# Fitting a minibinder to an FHA domain-containing protein

How can a small helical protein cover a surface that mixes greasy side chains with charges and exposed backbone? This site on an FHA domain-containing protein offers aromatic rings and a methionine to pack against, beside polar groups that need partners if water is displaced.

Target sequence: MFKLSCNDSQTSIPDGSDLKLGRAQSNDIVCDDREASRFHGEFKVQSGQLTYRDLESTNGTLVNGEKVAPYMWQILTDGHTVQIGDWVATVVVVEEKASTSAKREHKLPMPTVDPAGPTSASEVTGRHVIPPELRADK

Starting 64-residue binder: SEREKREIIRELEEYARILKKKENAELLYLMAINVIKDFKERDISLKTMRYVLGNYKEIVKALQ

This is the structural model for those sequences.
Amino acid sequence: MFKLSCNDSQTSIPDGSDLKLGRAQSNDIVCDDREASRFHGEFKVQSGQLTYRDLESTNGTLVNGEKVAPYMWQILTDGHTVQIGDWVATVVVVEEKASTSAKREHKLPMPTVDPAGPTSASEVTGRHVIPPELRADK
Amino acid sequence: SEREKREIIRELEEYARILKKKENAELLYLMAINVIKDFKERDISLKTMRYVLGNYKEIVKALQ
Repeated sequence: MFKLSCNDSQTSIPDGSDLKLGRAQSNDIVCDDREASRFHGEFKVQSGQLTYRDLESTNGTLVNGEKVAPYMWQILTDGHTVQIGDWVATVVVVEEKASTSAKREHKLPMPTVDPAGPTSASEVTGRHVIPPELRADK
Repeated sequence: SEREKREIIRELEEYARILKKKENAELLYLMAINVIKDFKERDISLKTMRYVLGNYKEIVKALQ
């Protein structure tokens, strides 16, 4: 599951979604920084990976402190930042698909032995619904 | 020109077909087909389209 942390707010990014970012109130994530274009960029979960691209914005976007090329998707991982002027969002990867402690204890023969939940390991996996907090409905 | 935009799209589609066949390139393939759809549906500058094409050319070249 992916979240964007900006200041004291978080926005969940639903699996399979395409979230627009910009100064216009119609964006899914509203960035009120004066350097933001009305429709500045977008986030998309593709093949279980969070990606971002700039939509030919006037002032560009910094990803991890470096300006990115328009329309080229950038893969974002935990701790990566997206910055427009003074607005900064940080990617937070939340491992909640197996968050129910599936591997915590064996009480019944049922967890025979583990092998653990099949997707708890190396799979690229952000399938869960992400609660919205930084939605662009301002 | 619109002709050049169409040519860029066709070349990018060829790169996407190459990526589709490569092992462990599913994300790159999905990224490519997503941007191809945008180039067909949105008014994107030729400068940006050329830049994106060049980057995918290098990506495909690196996966040989």

All structures and binding effects here are model predictions, so experiments might disagree. Each step mutates the baseline, the best design up to that point.

## Step 1: p.Leu28Tyr and p.Ile59Tyr

Do these mutations improve on the starting binder?

Prediction: Yes, binding improves.

Neither original residue makes steady contact. As the binder shifts, Tyr28 in helix 2 reaches target Ile75 and Leu108, and Tyr59 in helix 3 reaches target Met72 and Pro111. The rings plausibly cover more greasy surface, though their contributions cannot be separated. Both are kept.

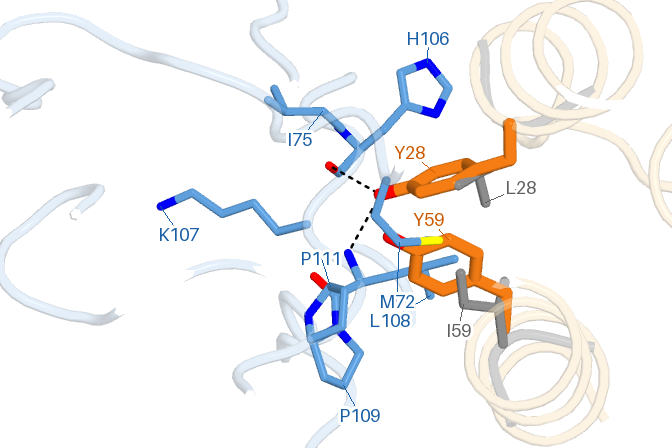
Mutations p.Leu28Tyr and p.Ile59Tyr near target Met72, Ile75, Leu108 and Pro111, with old side chains gray, new ones orange and target residues blue. The close-ups each come from a single predicted structure, whose polar contacts are dashed; the discussion ignores those that don't recur across predictions.

## Step 2: p.Tyr56Glu

Does this mutation compromise binding?

Prediction: Yes, it does.

Tyr56 in helix 3 rests against target Met72. Glutamate finds no steady partner, and binder Tyr59 also leaves that methionine. A charge probably makes a poor cover for this nonpolar side chain. Tyr56 stays.

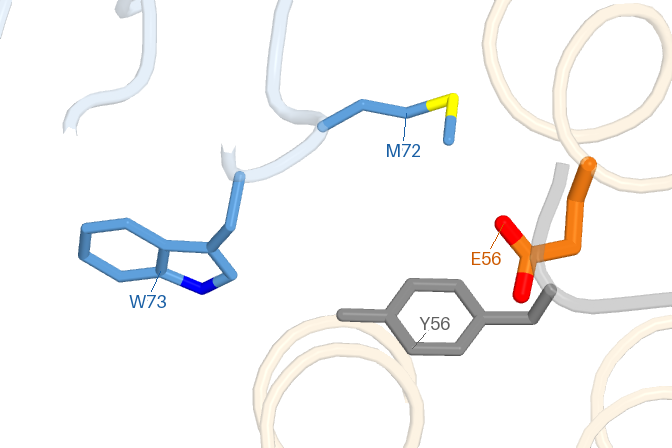
Mutation p.Tyr56Glu near target Met72 and Trp73.

## Step 3: p.Ala62Asn

How does this variant bind compared with the baseline?

Prediction: About equally well.

Helix 3 loses Ala62's contact with target Ile130 and some tyrosine packing, while binder Ser45 gains a backbone hydrogen bond to target Glu56. These changes may offset one another. The baseline stands.

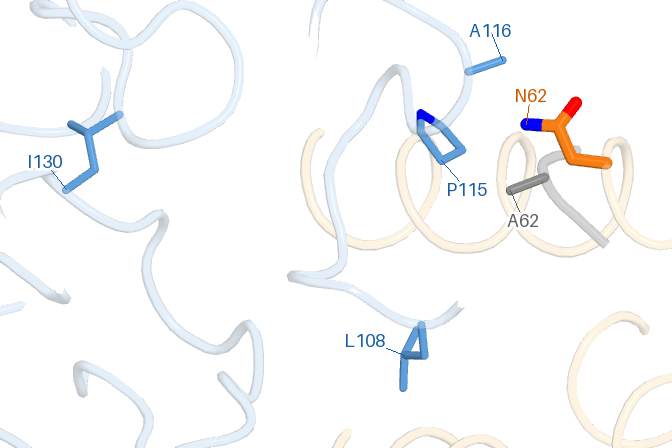
Mutation p.Ala62Asn near target Leu108 and Ile130.

## Step 4: p.Leu27Asp and p.Asp38Glu

How does this pair alter the interaction?

Prediction: It is greatly diminished.

In helix 2, Leu27 lies against target Gln46, Ser47, Gln49 and Ile75, while Asp38 forms a salt bridge with target Arg53. The variant cannot be placed reliably. Charging a packed position or lengthening the bridging acid could be responsible, and both mutations are dropped.

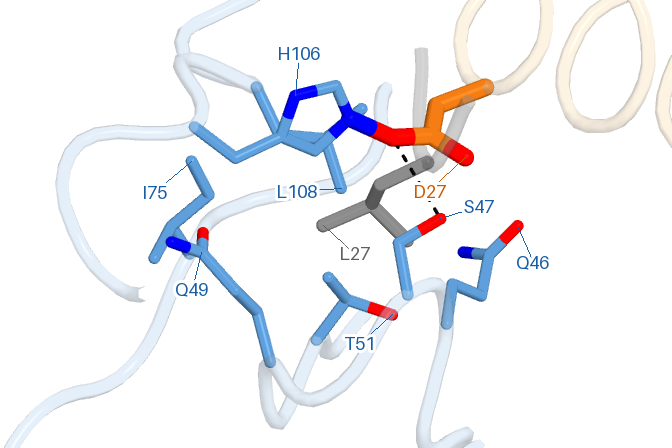
Mutation p.Leu27Asp near target Gln46, Ser47, Gln49 and Ile75.

## Step 5: p.Met31Lys, p.Lys47Glu and p.Glu58Ile

Is this variant a weaker or stronger partner?

Prediction: Much weaker, it appears.

No dependable bound arrangement emerges. Of the three original residues, only Met31 in helix 2 has a steady contact, with target Trp73. Charging it is a plausible cause, but the two helix 3 mutations may contribute. None is kept.

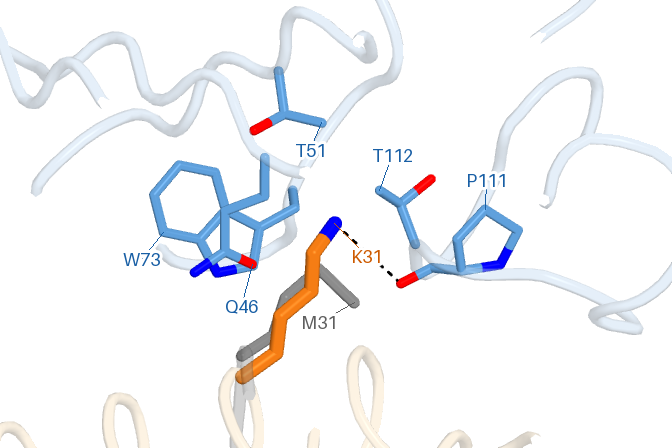
Mutation p.Met31Lys near target Thr51 and Trp73.

## Step 6: p.Asn34Thr

What happens to binding with this mutation?

Prediction: It increases.

Asn34 in helix 2 hydrogen-bonds to target Arg53 and Trp73, whereas threonine keeps only packing against Trp73. The binder shifts, moving its Arg42 away from the like-charged target Arg53. That relief may help, though the contacts do not fully explain the gain. Thr34 joins the baseline.

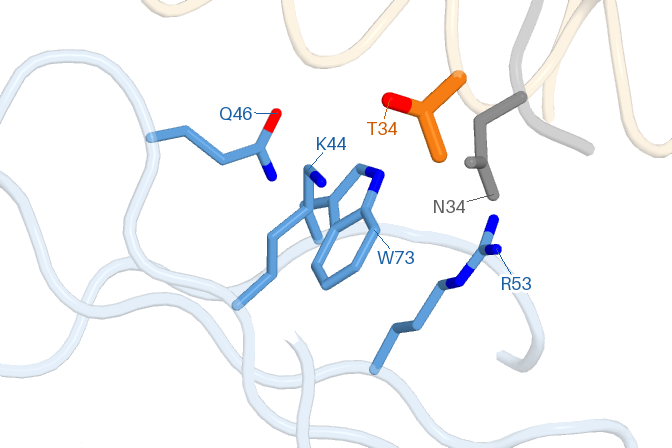
Mutation p.Asn34Thr near target Arg53 and Trp73.

## Step 7: p.Leu30Ile

Does this variant improve on the baseline?

Prediction: No, binding declines.

Leu30 in helix 2 only grazes target Gln46 and Ser47. Isoleucine settles against Gln46 as the binder shifts, so the contacts offer no clear reason for the decline. Leu30 stays.

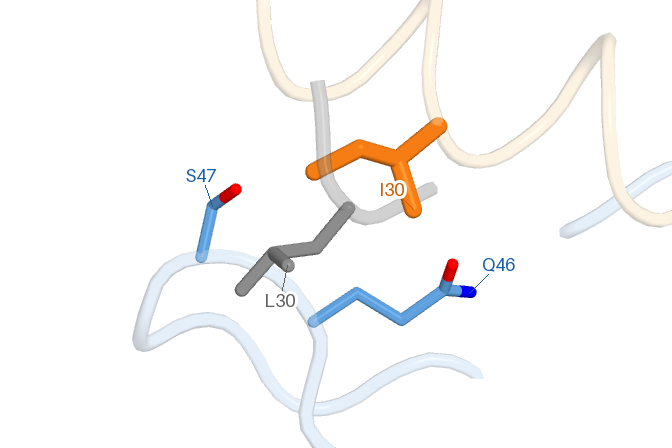
Mutation p.Leu30Ile near target Gln46 and Ser47.

## Step 8: p.Arg42Trp and p.Thr48Gln

Does this pair compromise binding?

Prediction: Yes, it weakens it.

In the binder's loop, Arg42 brushes target Tyr71, but tryptophan finds no lasting contact. In helix 3, Gln48 bonds to the backbone of target Pro70, giving up threonine's hydrogen bond to target Glu56 and packing on Tyr71. Binder Ser45 also loses a bond to Glu56. This disrupted network may explain the decline, and neither mutation is kept.

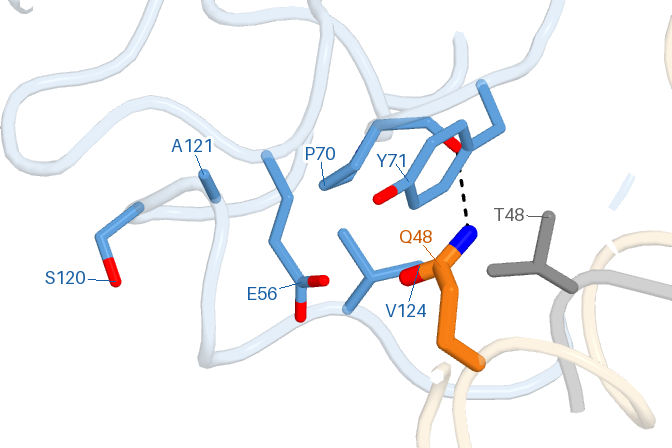
Mutation p.Thr48Gln near target Glu56, Pro70 and Tyr71.

## Step 9: p.Leu27Lys

How does this variant bind relative to the baseline?

Prediction: Far more weakly.

Lysine still touches target Ile75 and gains a salt bridge to target Glu133, but abandons leucine's contacts with target Gln46, Ser47 and Gln49. An ion pair apparently cannot replace that snug fit. Leu27 stays.

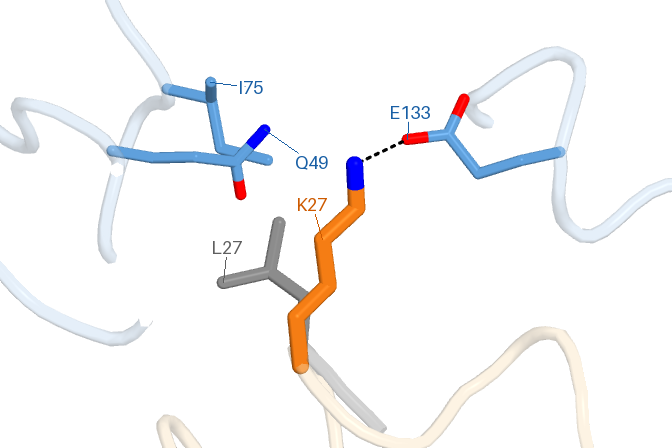
Mutation p.Leu27Lys near target Gln49, Ile75 and Glu133.

## Step 10: p.Lys47Leu and p.Val52Lys

How do these mutations alter the interaction?

Prediction: It is sharply diminished.

In helix 3, Lys47 has no steady partner, while Val52 nestles against target Tyr71 and Met72. The variant's position on the target is uncertain. Burying a charge at 52 is the likelier problem, though it is not tested alone. Both mutations are dropped.

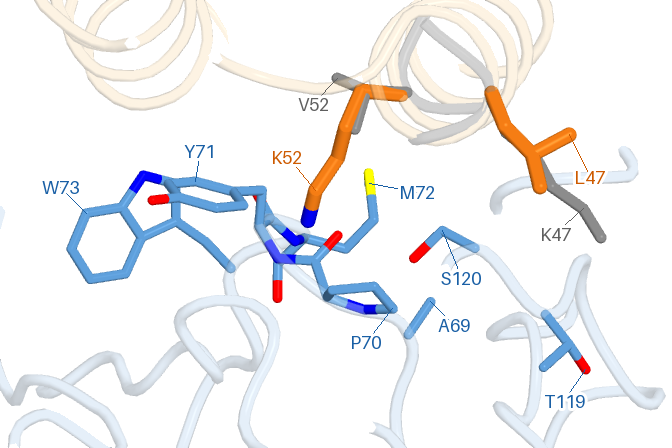
Mutations p.Lys47Leu and p.Val52Lys near target Pro70, Tyr71 and Met72.

## Step 11: p.Tyr51Asn

Does this mutation make a weaker or stronger partner?

Prediction: Stronger, it appears.

Tyr51 in helix 3 contacts target Ala69, Met72 and Pro118, whereas asparagine only skims target Ala69 and Val113. The binder repositions, and its Tyr59 reaches target Leu108. Removing bulk may let the helix sit better. Asn51 is kept.

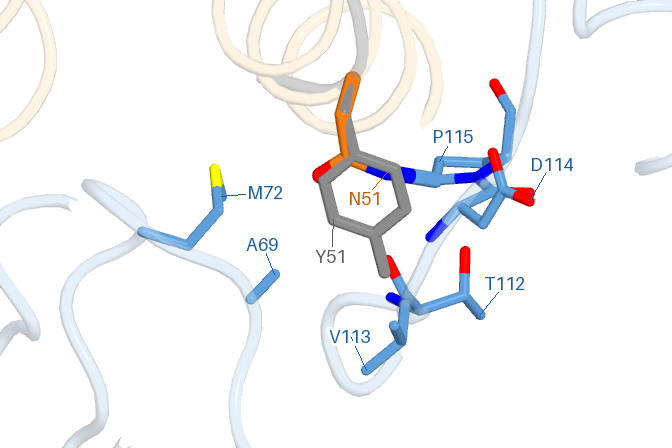
Mutation p.Tyr51Asn near target Ala69, Met72 and Val113.

## Step 12: p.Tyr28Phe, p.Asn51Arg and p.Glu58Gln

What happens to binding with these three?

Prediction: It decreases steeply.

Phe28 touches target Ile75 but loses tyrosine's packing on target Leu108 and, lacking a hydroxyl, its bond to the backbone of target His106. Arg51 restores bulk beside target Ala69, and position 58 remains unengaged. The missing hydroxyl or added bulk could each matter. The baseline stands.

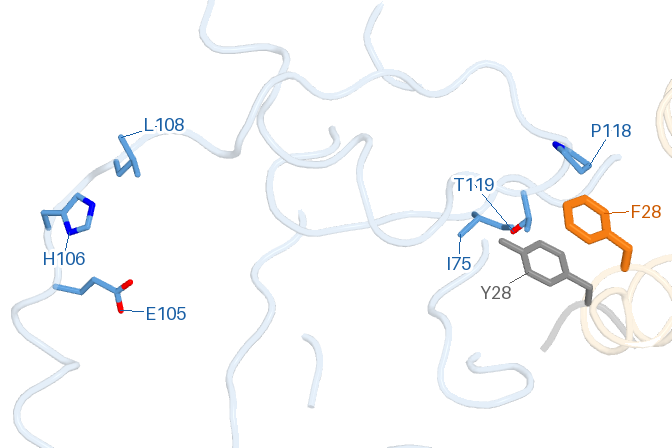
Mutation p.Tyr28Phe near target Ile75, His106 and Leu108.

## Step 13: p.Val35Ile, p.Lys47Arg and p.Gly54Arg

Does this combination improve binding?

Prediction: Yes, it does.

Ile35 in helix 2 packs against target Trp73, which valine only grazes. Two previously idle helix 3 positions engage: Arg47 forms a salt bridge with target Asp114, and Arg54 hydrogen-bonds to the backbone of target Thr112 and Val113. Arginine's reach and multiple donors seem suited to this loop. Credit belongs to the group, and all three are kept.

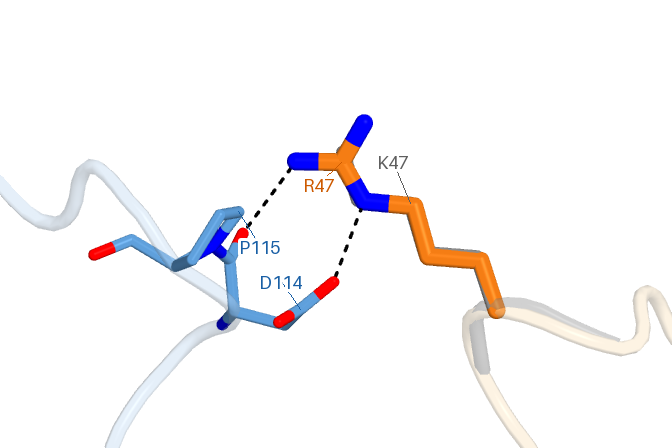
Mutation p.Lys47Arg near target Asp114 and Pro115.

## Step 14: p.Ile35Glu and p.Ser45Asn

Do these mutations compromise binding?

Prediction: Yes, binding suffers.

Glu35 still touches target Trp73 and adds a salt bridge to target Arg53. In the binder's loop, Asn45 keeps the backbone bond to target Glu56 but loses serine's side-chain bond. The binder shifts, and its Asn24 leaves target His106. These losses may outweigh the new bridge. Neither mutation is kept.

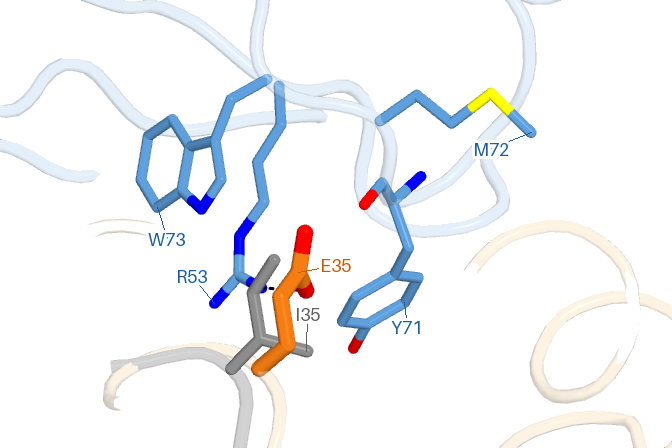
Mutation p.Ile35Glu near target Arg53 and Trp73.

## Step 15: p.Glu26Ser, p.Leu27Trp and p.Arg54Tyr

How does this variant compare with the baseline?

Prediction: It binds much more weakly.

Ser26 in helix 2 gains a hydrogen bond to target Glu105. Trp27 reaches target Thr51 but loses leucine's contacts with target Gln46 and Ser47. Tyr54 lies against target Pro118, forfeiting arginine's bonds to target Thr112 and Val113. Either aromatic replacement could be costly, and all three are dropped.

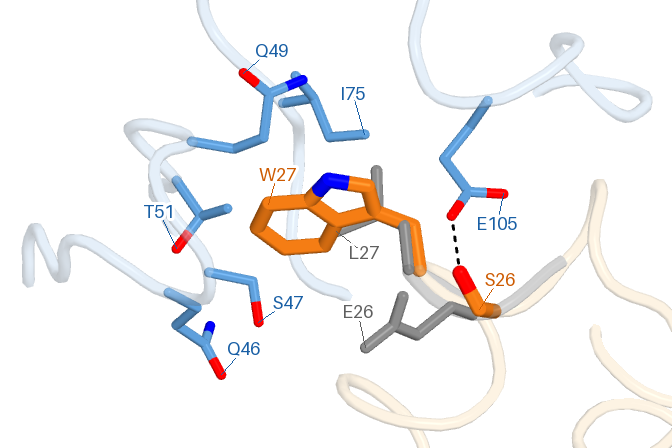
Mutations p.Glu26Ser and p.Leu27Trp near target Gln46, Thr51, Ile75 and Glu105.

## Step 16: p.Thr34Asp, p.Asn55Gln and p.Tyr59Ile

How does this trio alter the interaction?

Prediction: It is greatly weakened.

Asp34 gains salt bridges to target Lys44 and Arg53 but approaches the like-charged target Glu42. In helix 3, Gln55 loses asparagine's bond to the backbone of target Thr112, and Ile59 loses tyrosine's packing on target Met72, Leu108 and Pro109. The bridges apparently cannot cover these combined costs. The baseline stands.

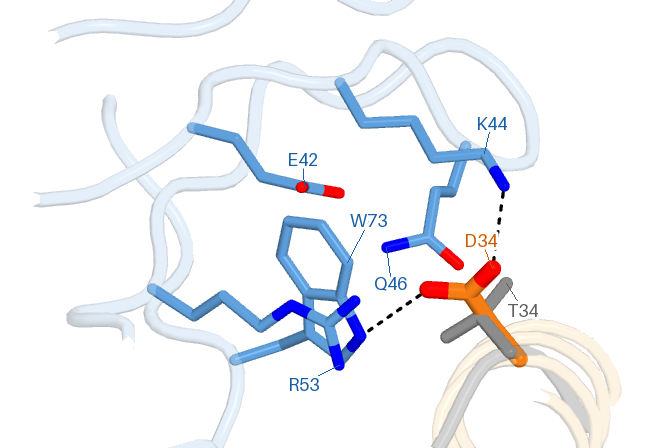
Mutation p.Thr34Asp near target Glu42, Lys44, Arg53 and Trp73.

## Step 17: p.Leu30Asp

Is this variant a weaker or stronger partner?

Prediction: Weaker, it appears.

Aspartate turns leucine's glancing contact into a hydrogen bond with target Ser47, but the binder shifts, separating its Asn24 from target His106 and its Tyr28 from target Ile75. Since isoleucine also fares worse, leucine may help the helix sit properly. Leu30 stays.

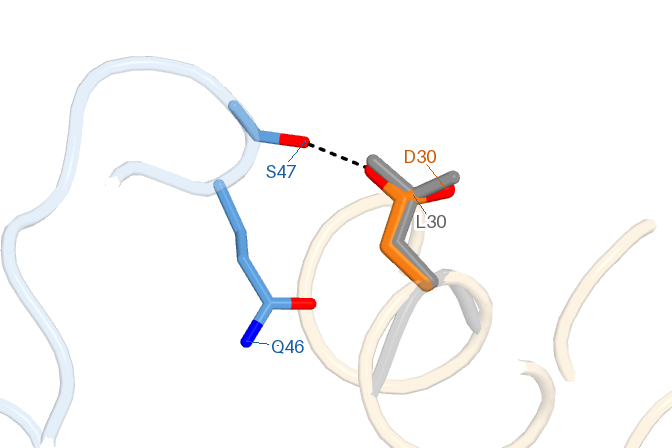
Mutation p.Leu30Asp near target Gln46 and Ser47.

## The resulting design

The best design comes from step 13 and is predicted to bind far better than the start, with a confidently modelled interface. It carries p.Leu28Tyr, p.Asn34Thr, p.Val35Ile, p.Lys47Arg, p.Tyr51Asn, p.Gly54Arg and p.Ile59Tyr.

Final sequence: SEREKREIIRELEEYARILKKKENAELYYLMAITIIKDFKERDISLRTMRNVLRNYKEYVKALQ

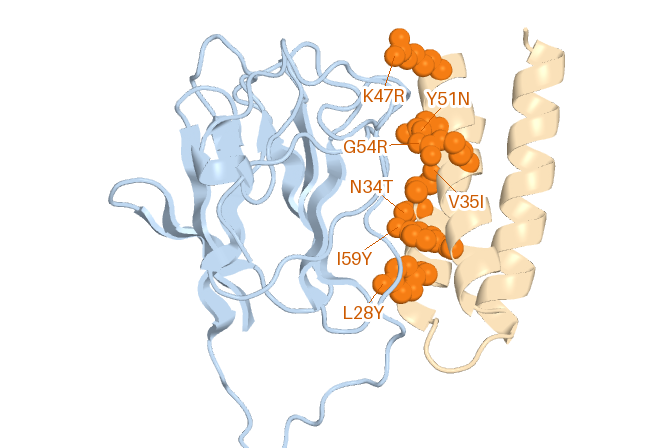
The final complex, with the target pale blue, the binder pale orange and side chains that differ from the start as orange spheres.

## What this target wants

The predictions favor nonpolar cover for target Tyr71, Met72, Trp73, Ile75 and Leu108. The binder supplies it through aliphatic Leu27, Met31, Ile35 and Val52, and tyrosines at 28, 56 and 59.

Around that core, the favored design matches polar groups closely. Binder Asp38 pairs with target Arg53, while binder Ser45 and Thr48 bond to target Glu56. Binder Arg47, Arg54 and Asn55 hold the target loop from Thr112 to Asp114, and the Tyr28 hydroxyl reaches target backbone. Compact polar residues suit binder positions 34 and 51, specifically threonine and asparagine.

The predictions argue against charges at binder positions 27 and 56, and less conclusively at 31 and 52. They also disfavor bulk at 51, replacing Leu30 with isoleucine or aspartate, and gaining a salt bridge at the expense of established packing.